Binding an antibody Fv to a Lachnospiraceae DUF4854 protein

The site on this target, a DUF4854 domain-containing protein from Lachnospiraceae, posed a problem of mixed chemistry. Its helices, strands and loops placed aliphatic and aromatic side chains beside serines, glutamines and aspartates. Covering nonpolar surface is generally favorable, but a polar group buried along with it needs a partner to replace the water it loses.

Target sequence, possibly one domain of the protein: MEDFVNSDIMQQQLETQLASLEGSGIALNLTAEDNKLIYNFTIEDADLSAALAADPSTLESSLQSQASTFESVASSLKAAVEVENPVVVVRYLDNTGAEIVAQEFAG

Starting Fv: VH: QVQLVQSGSELKKPGASVKVSCKASGYTFTDYDMHWVRQAPGQGLEWMGWIDTDTGEPTYADDFKGRFVFSLDTSVSTAYLQISSLKAEDTAVYYCARDSYNKNSLDYWGQGTLVTVSS VL: DIVMTQSPLSLPVTPGEPASISCKSSQSRFAGIADLALLAWYLQKPGQSPQLLIYWGFKRFSGVPDRFSGSGSGTDFTLKISRVEAEDVGVYYCKQKRGLWAFGQGTKLEIK

Backbone model:
């Protein structure tokens, strides 16, 4: 998984995604752990982080609205990596790096 | 208590100039940028641009490049809108509005200044 | 160049009934929460200056009653009033913070 995250194809995709987020106050970092490709979204503003953590339903709704996107990534992983049963995890982190919500997506 | 108090209404002839003031109180003036918004009679809100209250650097919407000038006097916590070569279509209410620091919004508004341009 | 489009433009409502106002943007970002966080709603009551109602697309500004709520993601945003009161009359504007700070056209809420 780690080699795939560092691949030229994945890094080019990441560049496009980062460009679309520029100036929004939401940062993205991809990590790998065992069979998981992890999208780490960080809420950079402390007050917005507190508001979203106080009522996570807004982030949960946002994750649900993008489910097909991350399911497609998970489906593509099956052909791209050698690990068994690869999945995508999407995490929203507050401004300190603490997890607000997370969801797993399978192909 | 945050307040934005604007100068009074103006009646002008075409070709004249007007300077609208917006005096801020209840906060540190240079910590929040200032926007200007126009509303012609019976119309919606139209964003004109903003001024960085720390640097004094203005940014204008395309339709407001030219005759419209934003300025500041930070010693009296005041923003200004100057309109030169006034035209009849400049007749509107002009609002100042404070840029929220991290709320991505215009959180406090002045009461508006009516500028009427009539022959 | 972001265009904000509101619907409906005119909204007659019976007091005590719910109301819903739609705002759509012409573009979205990779994370829909980024688009929502840039959105605000304003109310201009008759004869008054505009006032902030909702920021970050979902958070009520100080003094705004809890019958107002905001939601959305990506390009689609909604302001809801659970029970309309006579004091809610006015024109509602959405606006997203982008490089050009464009307002929607407004939705005039009226009591019928």
């Amino acid at each position: 998984m780690e080699d795939f995250v560092n691949s030229d194809i994945m890094q080019q995709q990441l560049e496009t995604q980062l460009a679309s987020l520029e100036g929004s106050g939401i940062a993205l970092n991809l990590t790998a752990e065992d069979n998981k490709l992890i999208y780490n979204f960080t809420i950079e503003d402390a007050d917005l982080s507190a508001a979203l953590a106080a009522d996570p339903s807004t982030l949960e709704s946002s994750l649900q609205s993008q489910a097909s996107t991350f399911e497609s990534v998970a489906s593509s992983l099956k052909a791209a990596v050698e690990v068994e049963n690869p999945v995508v995890v999407v995490r929203y982190l507050d401004n300190t790096g603490a997890e607000i919500v997370a969801q797993e997506f399978a192909g | 208590q945050v307040q934005l108090v604007q100068s009074g209404s103006e009646l002008k002839k075409p070709g004249a100039s007007v300077k609208v003031s917006c005096k801020a109180s209840g906060y540190t003036f240079t910590d929040y940028d200032m926007h200007w918004v126009r509303q012609a009679p019976g119309q919606g809100l139209e964003w004109m641009g903003w001024i960085d209250t720390d640097t004094g650097e203005p940014t204008y919407a395309d339709d407001f490049k030219g005759r419209f000038v934003f300025s500041l006097d930070t010693s009296v916590s005041t923003a200004y809108l100057q309109i030169s070569s006034l035209k009849a279509e400049d007749t509107a209410v002009y609002y100042c509005a404070r840029d929220s620091y991290n709320k991505n919004s215009l959180d406090y508004w002045g009461q508006g200044t009516l500028v009427t341009v009539s022959s | 160049d972001i265009v904000m489009t509101q619907s409906p433009l005119s909204l007659p409502v019976t007091p005590g009934e719910p109301a819903s106002i739609s705002c759509k943007s012409s573009q979205s970002r990779f994370a829909g929460i980024a688009d929502l966080a840039l959105l605000a709603w304003y109310l201009q009551k008759p004869g008054q200056s505009p006032q902030l109602l909702i920021y970050w697309g979902f958070k009520r500004f100080s003094g705004v009653p809890d019958r107002f709520s905001g939601s959305g993601s990506g390009t689609d945003f909604t302001l809801k009033i659970s029970r309309v009161e006579a004091e809610d009359v006015g024109v509602y504007y959405c606006k997203q913070k982008r490089g050009l700070w464009a307002f929607g056209q407004g939705t005039k809420l009226e009591i019928k």

All structures and binding effects here were computed rather than measured, and may be mistaken. Numbering is sequential along each chain; binder residues are marked VH or VL, and all others belong to the target. Each round mutated the reference, the best design up to that point, and was compared with it.

1. VH N102H + VL R29N was predicted to diminish binding. VH Asn102, in CDR-H3, had hydrogen-bonded to the target's Asp45 and Asp47, which histidine only grazed. In CDR-L1, VL Asn29 kept arginine's bond to the Ser20 backbone and added one to that side chain, but lost the Glu22 backbone bond and exchanged packing on Ser24 for Leu21. Either mutation could have been responsible, and neither was kept.

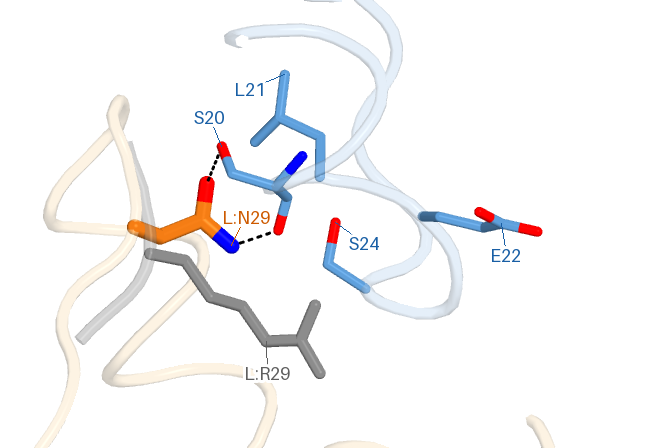
VL R29N near target Ser20, Leu21, Glu22 and Ser24, with the old side chain gray, the new one orange and target residues blue. Dashes in these pictures mark polar contacts in a single prediction; the text goes by what most predictions agree on, which may be fewer bonds.

2. VL A34I sharply diminished predicted binding. VL Ala34 had rested against the strand residue Ile26, whereas the isoleucine could not be placed with confidence. A branched side chain may have been too bulky here, but the contacts could not establish that.

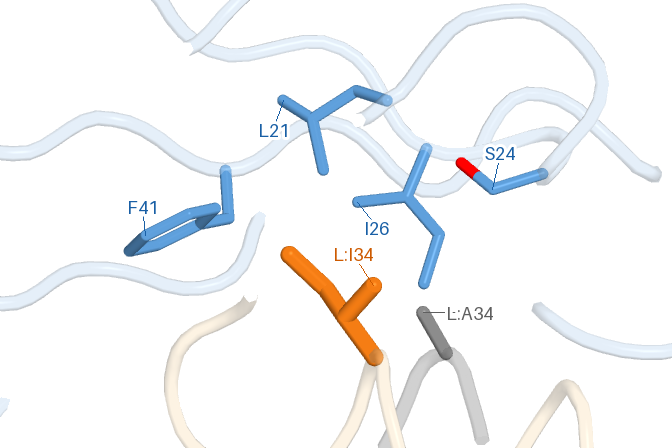
VL A34I beside target Leu21, Ser24, Ile26 and Phe41.

3. With VL W56F, binding was expected to diminish. This CDR-L2 tryptophan had lain across Asp47, Leu48 and Ala51 on a target helix. Phenylalanine reached only the first two, and VL Ala34 also lost its packing against Ile26. The larger ring probably covered the helix better, and the starting design remained the reference.

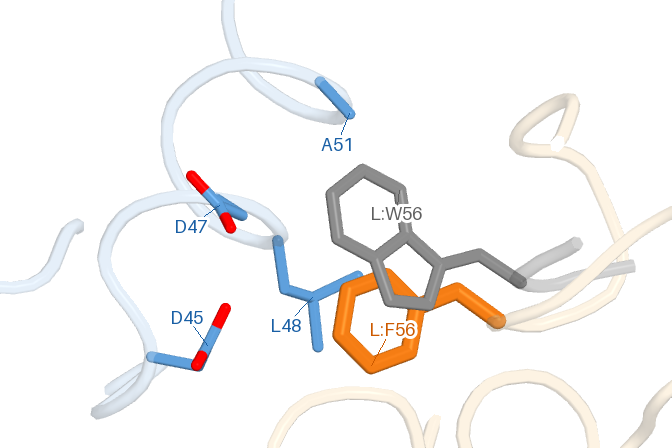
VL W56F with target Asp45, Asp47, Leu48 and Ala51.

4. VH N104H + VL G32S was predicted to boost binding and became the reference. VH Asn104 had made no lasting target contact, but histidine hydrogen-bonded to the backbone of Ser24 in a target loop. Where VL Gly32 had merely brushed Ser62 and Gln66, serine packed against both, hydrogen-bonded to Ser65 and used its backbone to bond to Gln66. Both mutations supplied partners for polar groups, a plausible source of the gain, though their shares could not be separated.

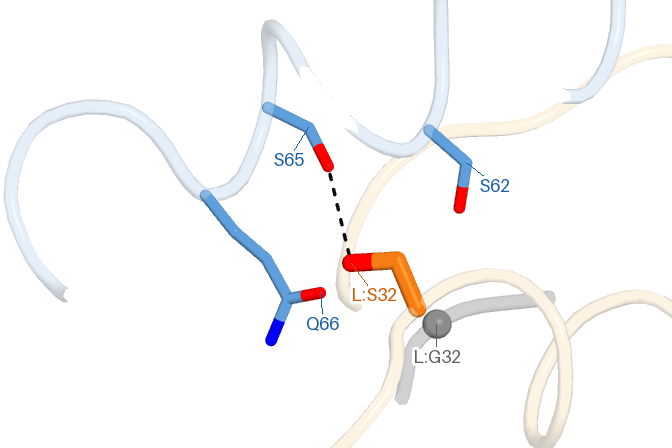
VL G32S alongside target Ser62, Ser65 and Gln66.

5. VL F58H greatly diminished modelled binding. In CDR-L2, VL Phe58 had covered a mostly nonpolar helical patch formed by Leu48, Ala51, Leu52 and Thr58. Histidine made only glancing contact with the last two, suggesting that a smaller, more polar ring suited this surface poorly.

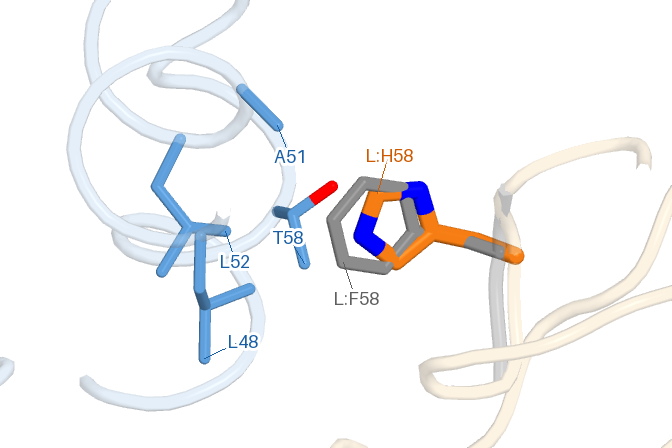
VL F58H near target Leu48, Ala51, Leu52 and Thr58.

6. For VL I33W, the prediction was strongly diminished binding. VL Ile33 had nestled among Ile26, Leu52, Leu59 and Tyr92, with its backbone hydrogen-bonded to Ser62. Tryptophan kept all this and added packing against Ile43, Leu48, Thr58 and Ser62. However, VL Phe30 lost its backbone bond to Ser20 and its contact with Leu28, and VL Ser32 stopped packing against Ser62. The large ring seemingly won its contacts by unsettling the rest of CDR-L1.

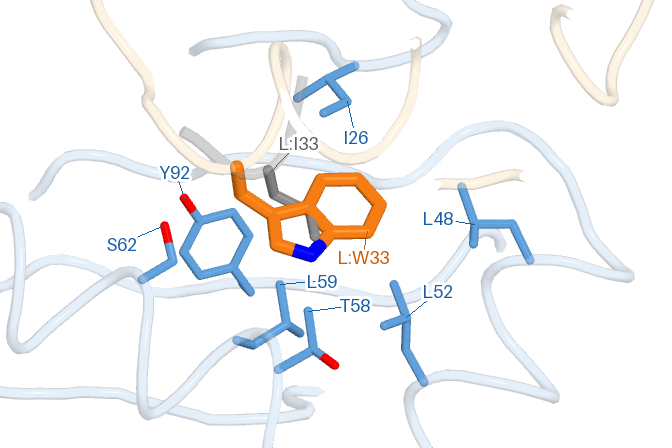
VL I33W among target Ile26, Leu48, Leu52, Leu59, Ser62 and Tyr92.

7. VL F58T was predicted to diminish binding severely. Threonine held no stable contact with the patch that phenylalanine had covered, while VL Ser32 traded packing against Ser62 for a hydrogen bond. Together with round 5, this pointed to a need for a large hydrophobic side chain at VL position 58.

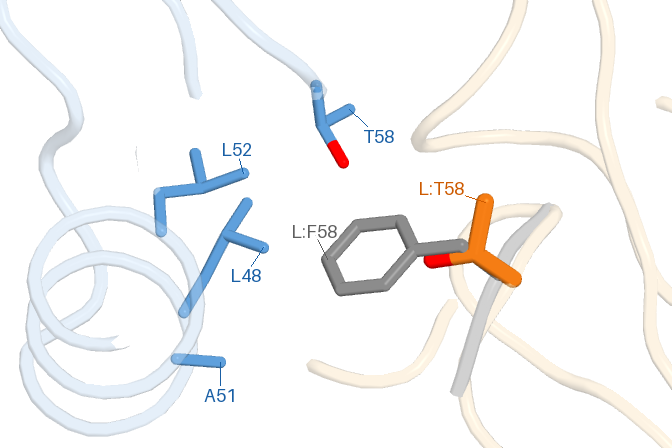
VL F58T with target Leu48, Ala51, Leu52 and Thr58.

8. Computed binding diminished steeply with VL I33N. Asparagine still met Leu59 and Tyr92, but gave up Ile26, Leu52 and the backbone bond to Ser62. The neighboring VL Ser32 and VL Ala34 lost packing against Ser62 and Ile26, respectively. Since asparagine is not much smaller than isoleucine, the likely problem was a polar amide in hydrophobic surroundings.

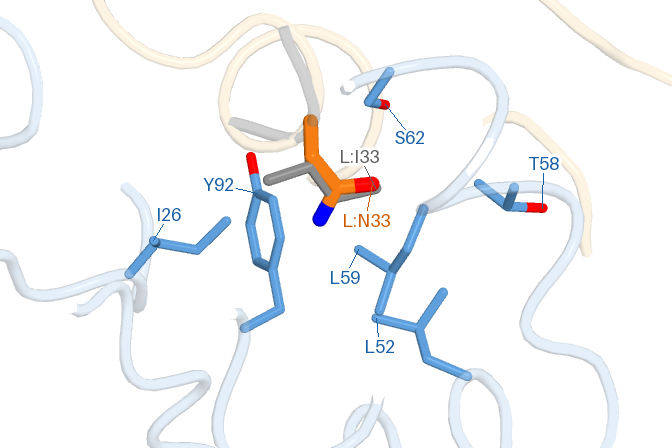
VL I33N amid target Ile26, Leu52, Leu59, Ser62 and Tyr92.

9. VL A37I boosted predicted binding and was carried forward. VL Ala37 had scarcely reached Leu48, whereas isoleucine packed against both Leu48 and Ile26, apparently filling spare nonpolar space between helix and strand. The rest of CDR-L1 adjusted: VL Ser32 replaced its packing against Ser62 with hydrogen bonds, VL Ile33 lost Leu52, and VL Ala34 eased off Ile26.

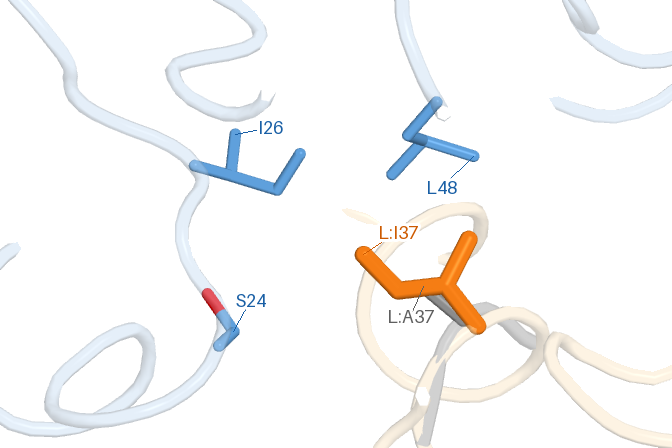
VL A37I beside target Ser24, Ile26 and Leu48.

10. The pair VL S32G+A34E was expected to diminish binding. VL Gly32 retained the backbone bond to Gln66, but not serine's packing there or its bonds to Ser62 and Ser65. VL Glu34 turned alanine's faint contacts into packing against Leu21 and Ser24 and a hydrogen bond to Ser24. Meanwhile, VL Phe30 lost its Ser20 bond and Leu28 contact. Removing the hydroxyl or partly burying a charge could each have been costly.

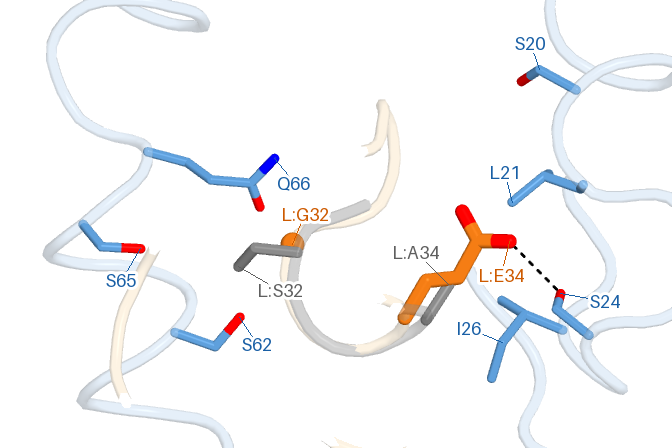
VL S32G+A34E with target Leu21, Ser24, Ile26, Ser62, Ser65 and Gln66.

11. VL I33G+L38Y was predicted to diminish binding by a wide margin. VL Gly33 lost isoleucine's packing against Ile26, Leu59 and Tyr92, and its backbone bond to Ser62. VL Tyr38 lay against Ser24, as leucine had, and added a bond to that residue's backbone. VL Phe30 gained Thr69 but lost Leu28 and its bonds to Ser20 and Gln66. Given round 8, the emptied hydrophobic pocket was the likelier cause, although neither mutation was tested alone.

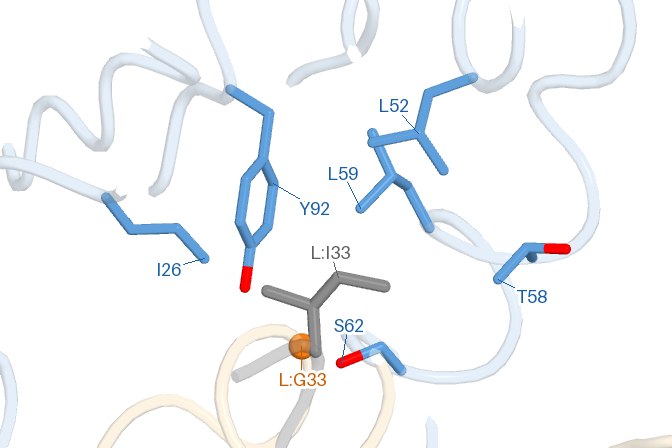
VL I33G near target Ile26, Leu52, Leu59, Ser62 and Tyr92.

12. VL F30L left modelled binding greatly diminished. VL Phe30 had sat among Gln17, Leu28, Tyr39, Phe41 and Phe70, with backbone bonds to Ser20 and Gln66. Leucine preserved most of this but lost Leu28 and the Ser20 bond, and VL Ile33 slipped off Ile26. This aromatic-rich pocket appeared to reward the reach and flat shape of a ring beyond hydrophobicity alone.

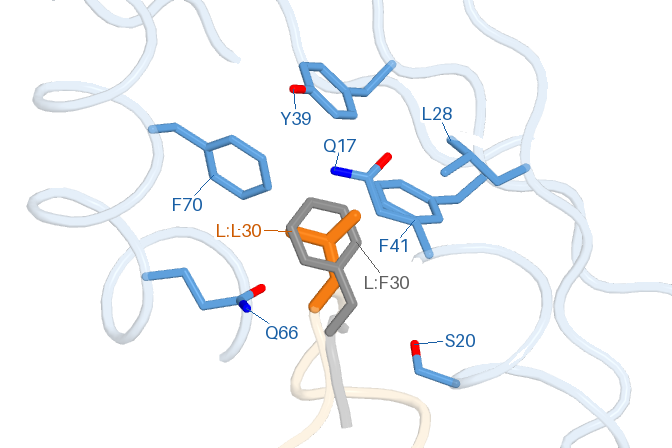
VL F30L among target Gln17, Ser20, Leu28, Tyr39, Phe41 and Phe70.

13. A boost in binding was predicted for VL L38N, which joined the reference. Leucine's packing against Ser24 gave way to a hydrogen bond with the Ser24 backbone. VL Arg29 regained packing against Ser24 and VL Ala34 against Ile26, although VL Ser32 lost its bonds to Ser62. A compact polar side chain plausibly suited this target loop. Tyrosine had also bonded there in round 11, where the accompanying mutation could have masked any benefit.

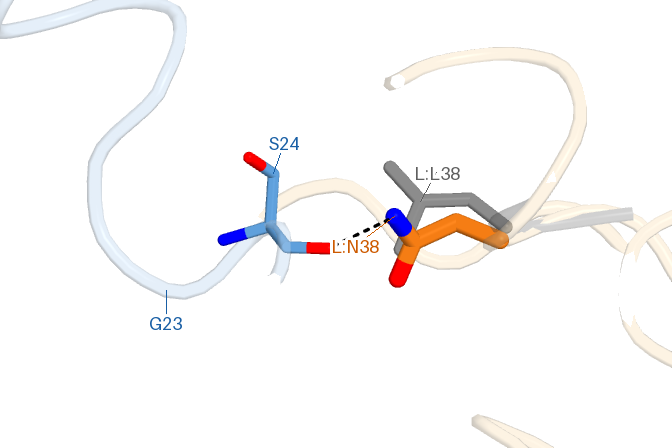
VL L38N next to target Gly23 and Ser24.

14. VL R29L+S32Q diminished computed binding. VL Leu29 still touched Ser20 but lacked arginine's bond to its backbone and the contact with Ser24. VL Gln32 kept the Gln66 interactions and bonded to Ser65, but no longer packed against Ser62. VL Phe30 also lost its Ser20 bond, and VL Phe58 its Thr58 contact. Weaker anchoring at Ser20 may have mattered, though neither mutation could be blamed individually.

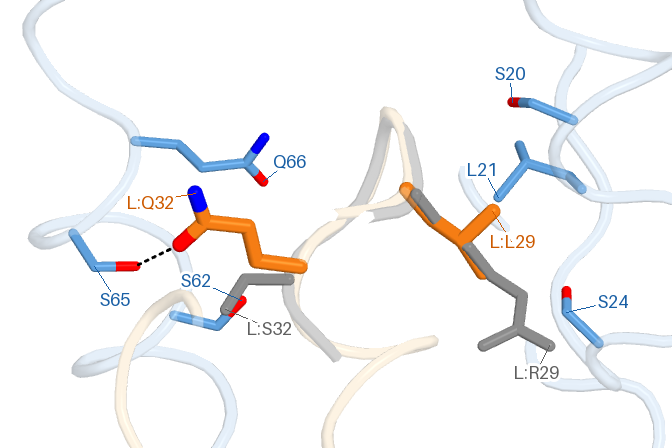
VL R29L+S32Q with target Ser20, Ser24, Ser62, Ser65 and Gln66.

15. VL F30G was predicted to diminish binding. Glycine vacated the aromatic pocket and only skimmed Gln17, Ser20, Leu21 and Gln66. VL Ile33 lost its backbone bond to Ser62, while VL Arg29 exchanged packing against Ser20 for a bond to the Glu22 backbone. The ring again seemed valuable, but the contacts did not explain why the penalty was milder than leucine's, which had been judged against an earlier reference.

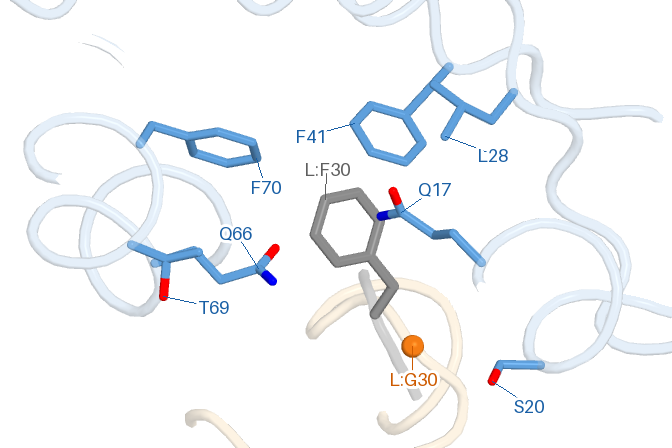
VL F30G near target Gln17, Ser20, Leu28, Phe41, Gln66 and Phe70.

The best design was the reference from round 13, carrying VH N104H and VL G32S+A37I+L38N. Together these mutations were predicted to boost binding greatly over the start, and the interface was modelled with confidence.

Final Fv: VH: QVQLVQSGSELKKPGASVKVSCKASGYTFTDYDMHWVRQAPGQGLEWMGWIDTDTGEPTYADDFKGRFVFSLDTSVSTAYLQISSLKAEDTAVYYCARDSYNKHSLDYWGQGTLVTVSS VL: DIVMTQSPLSLPVTPGEPASISCKSSQSRFASIADLINLAWYLQKPGQSPQLLIYWGFKRFSGVPDRFSGSGSGTDFTLKISRVEAEDVGVYYCKQKRGLWAFGQGTKLEIK

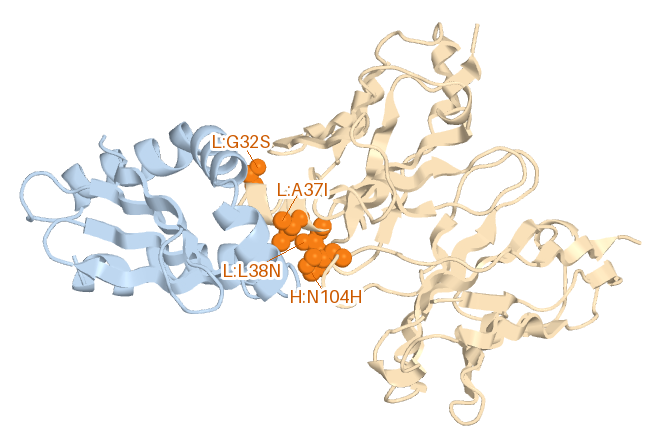
The final complex, with the target pale blue, the binder pale orange and side chains that differ from the start as orange spheres.

For this target, the predictions favored a closely fitted hydrophobic core supplied by VL. In CDR-L1, that meant aromatic VL Phe30 beside Tyr39, Phe41 and Phe70, aliphatic VL Ile33 against Ile26, Leu59 and Tyr92, small VL Ala34, and VL Ile37 bridging Ile26 and Leu48. In CDR-L2, the large rings of VL Trp56 and VL Phe58 covered the helical surface around Leu48 and Leu52.

Around that core, they favored hydrogen-bonding side chains, most clearly VL Asn38 at the Ser24 backbone. Support for VH Asn102 at Asp45 and Asp47, VH His104 at Ser24, VL Arg29 at Ser20 and VL Ser32 near Gln66 came only from paired mutations. The changes to avoid were shrinking the aromatic anchors, putting polar groups at VL positions 33 or 58, and adding bulk at VL positions 33 or 34, even where it brought new contacts.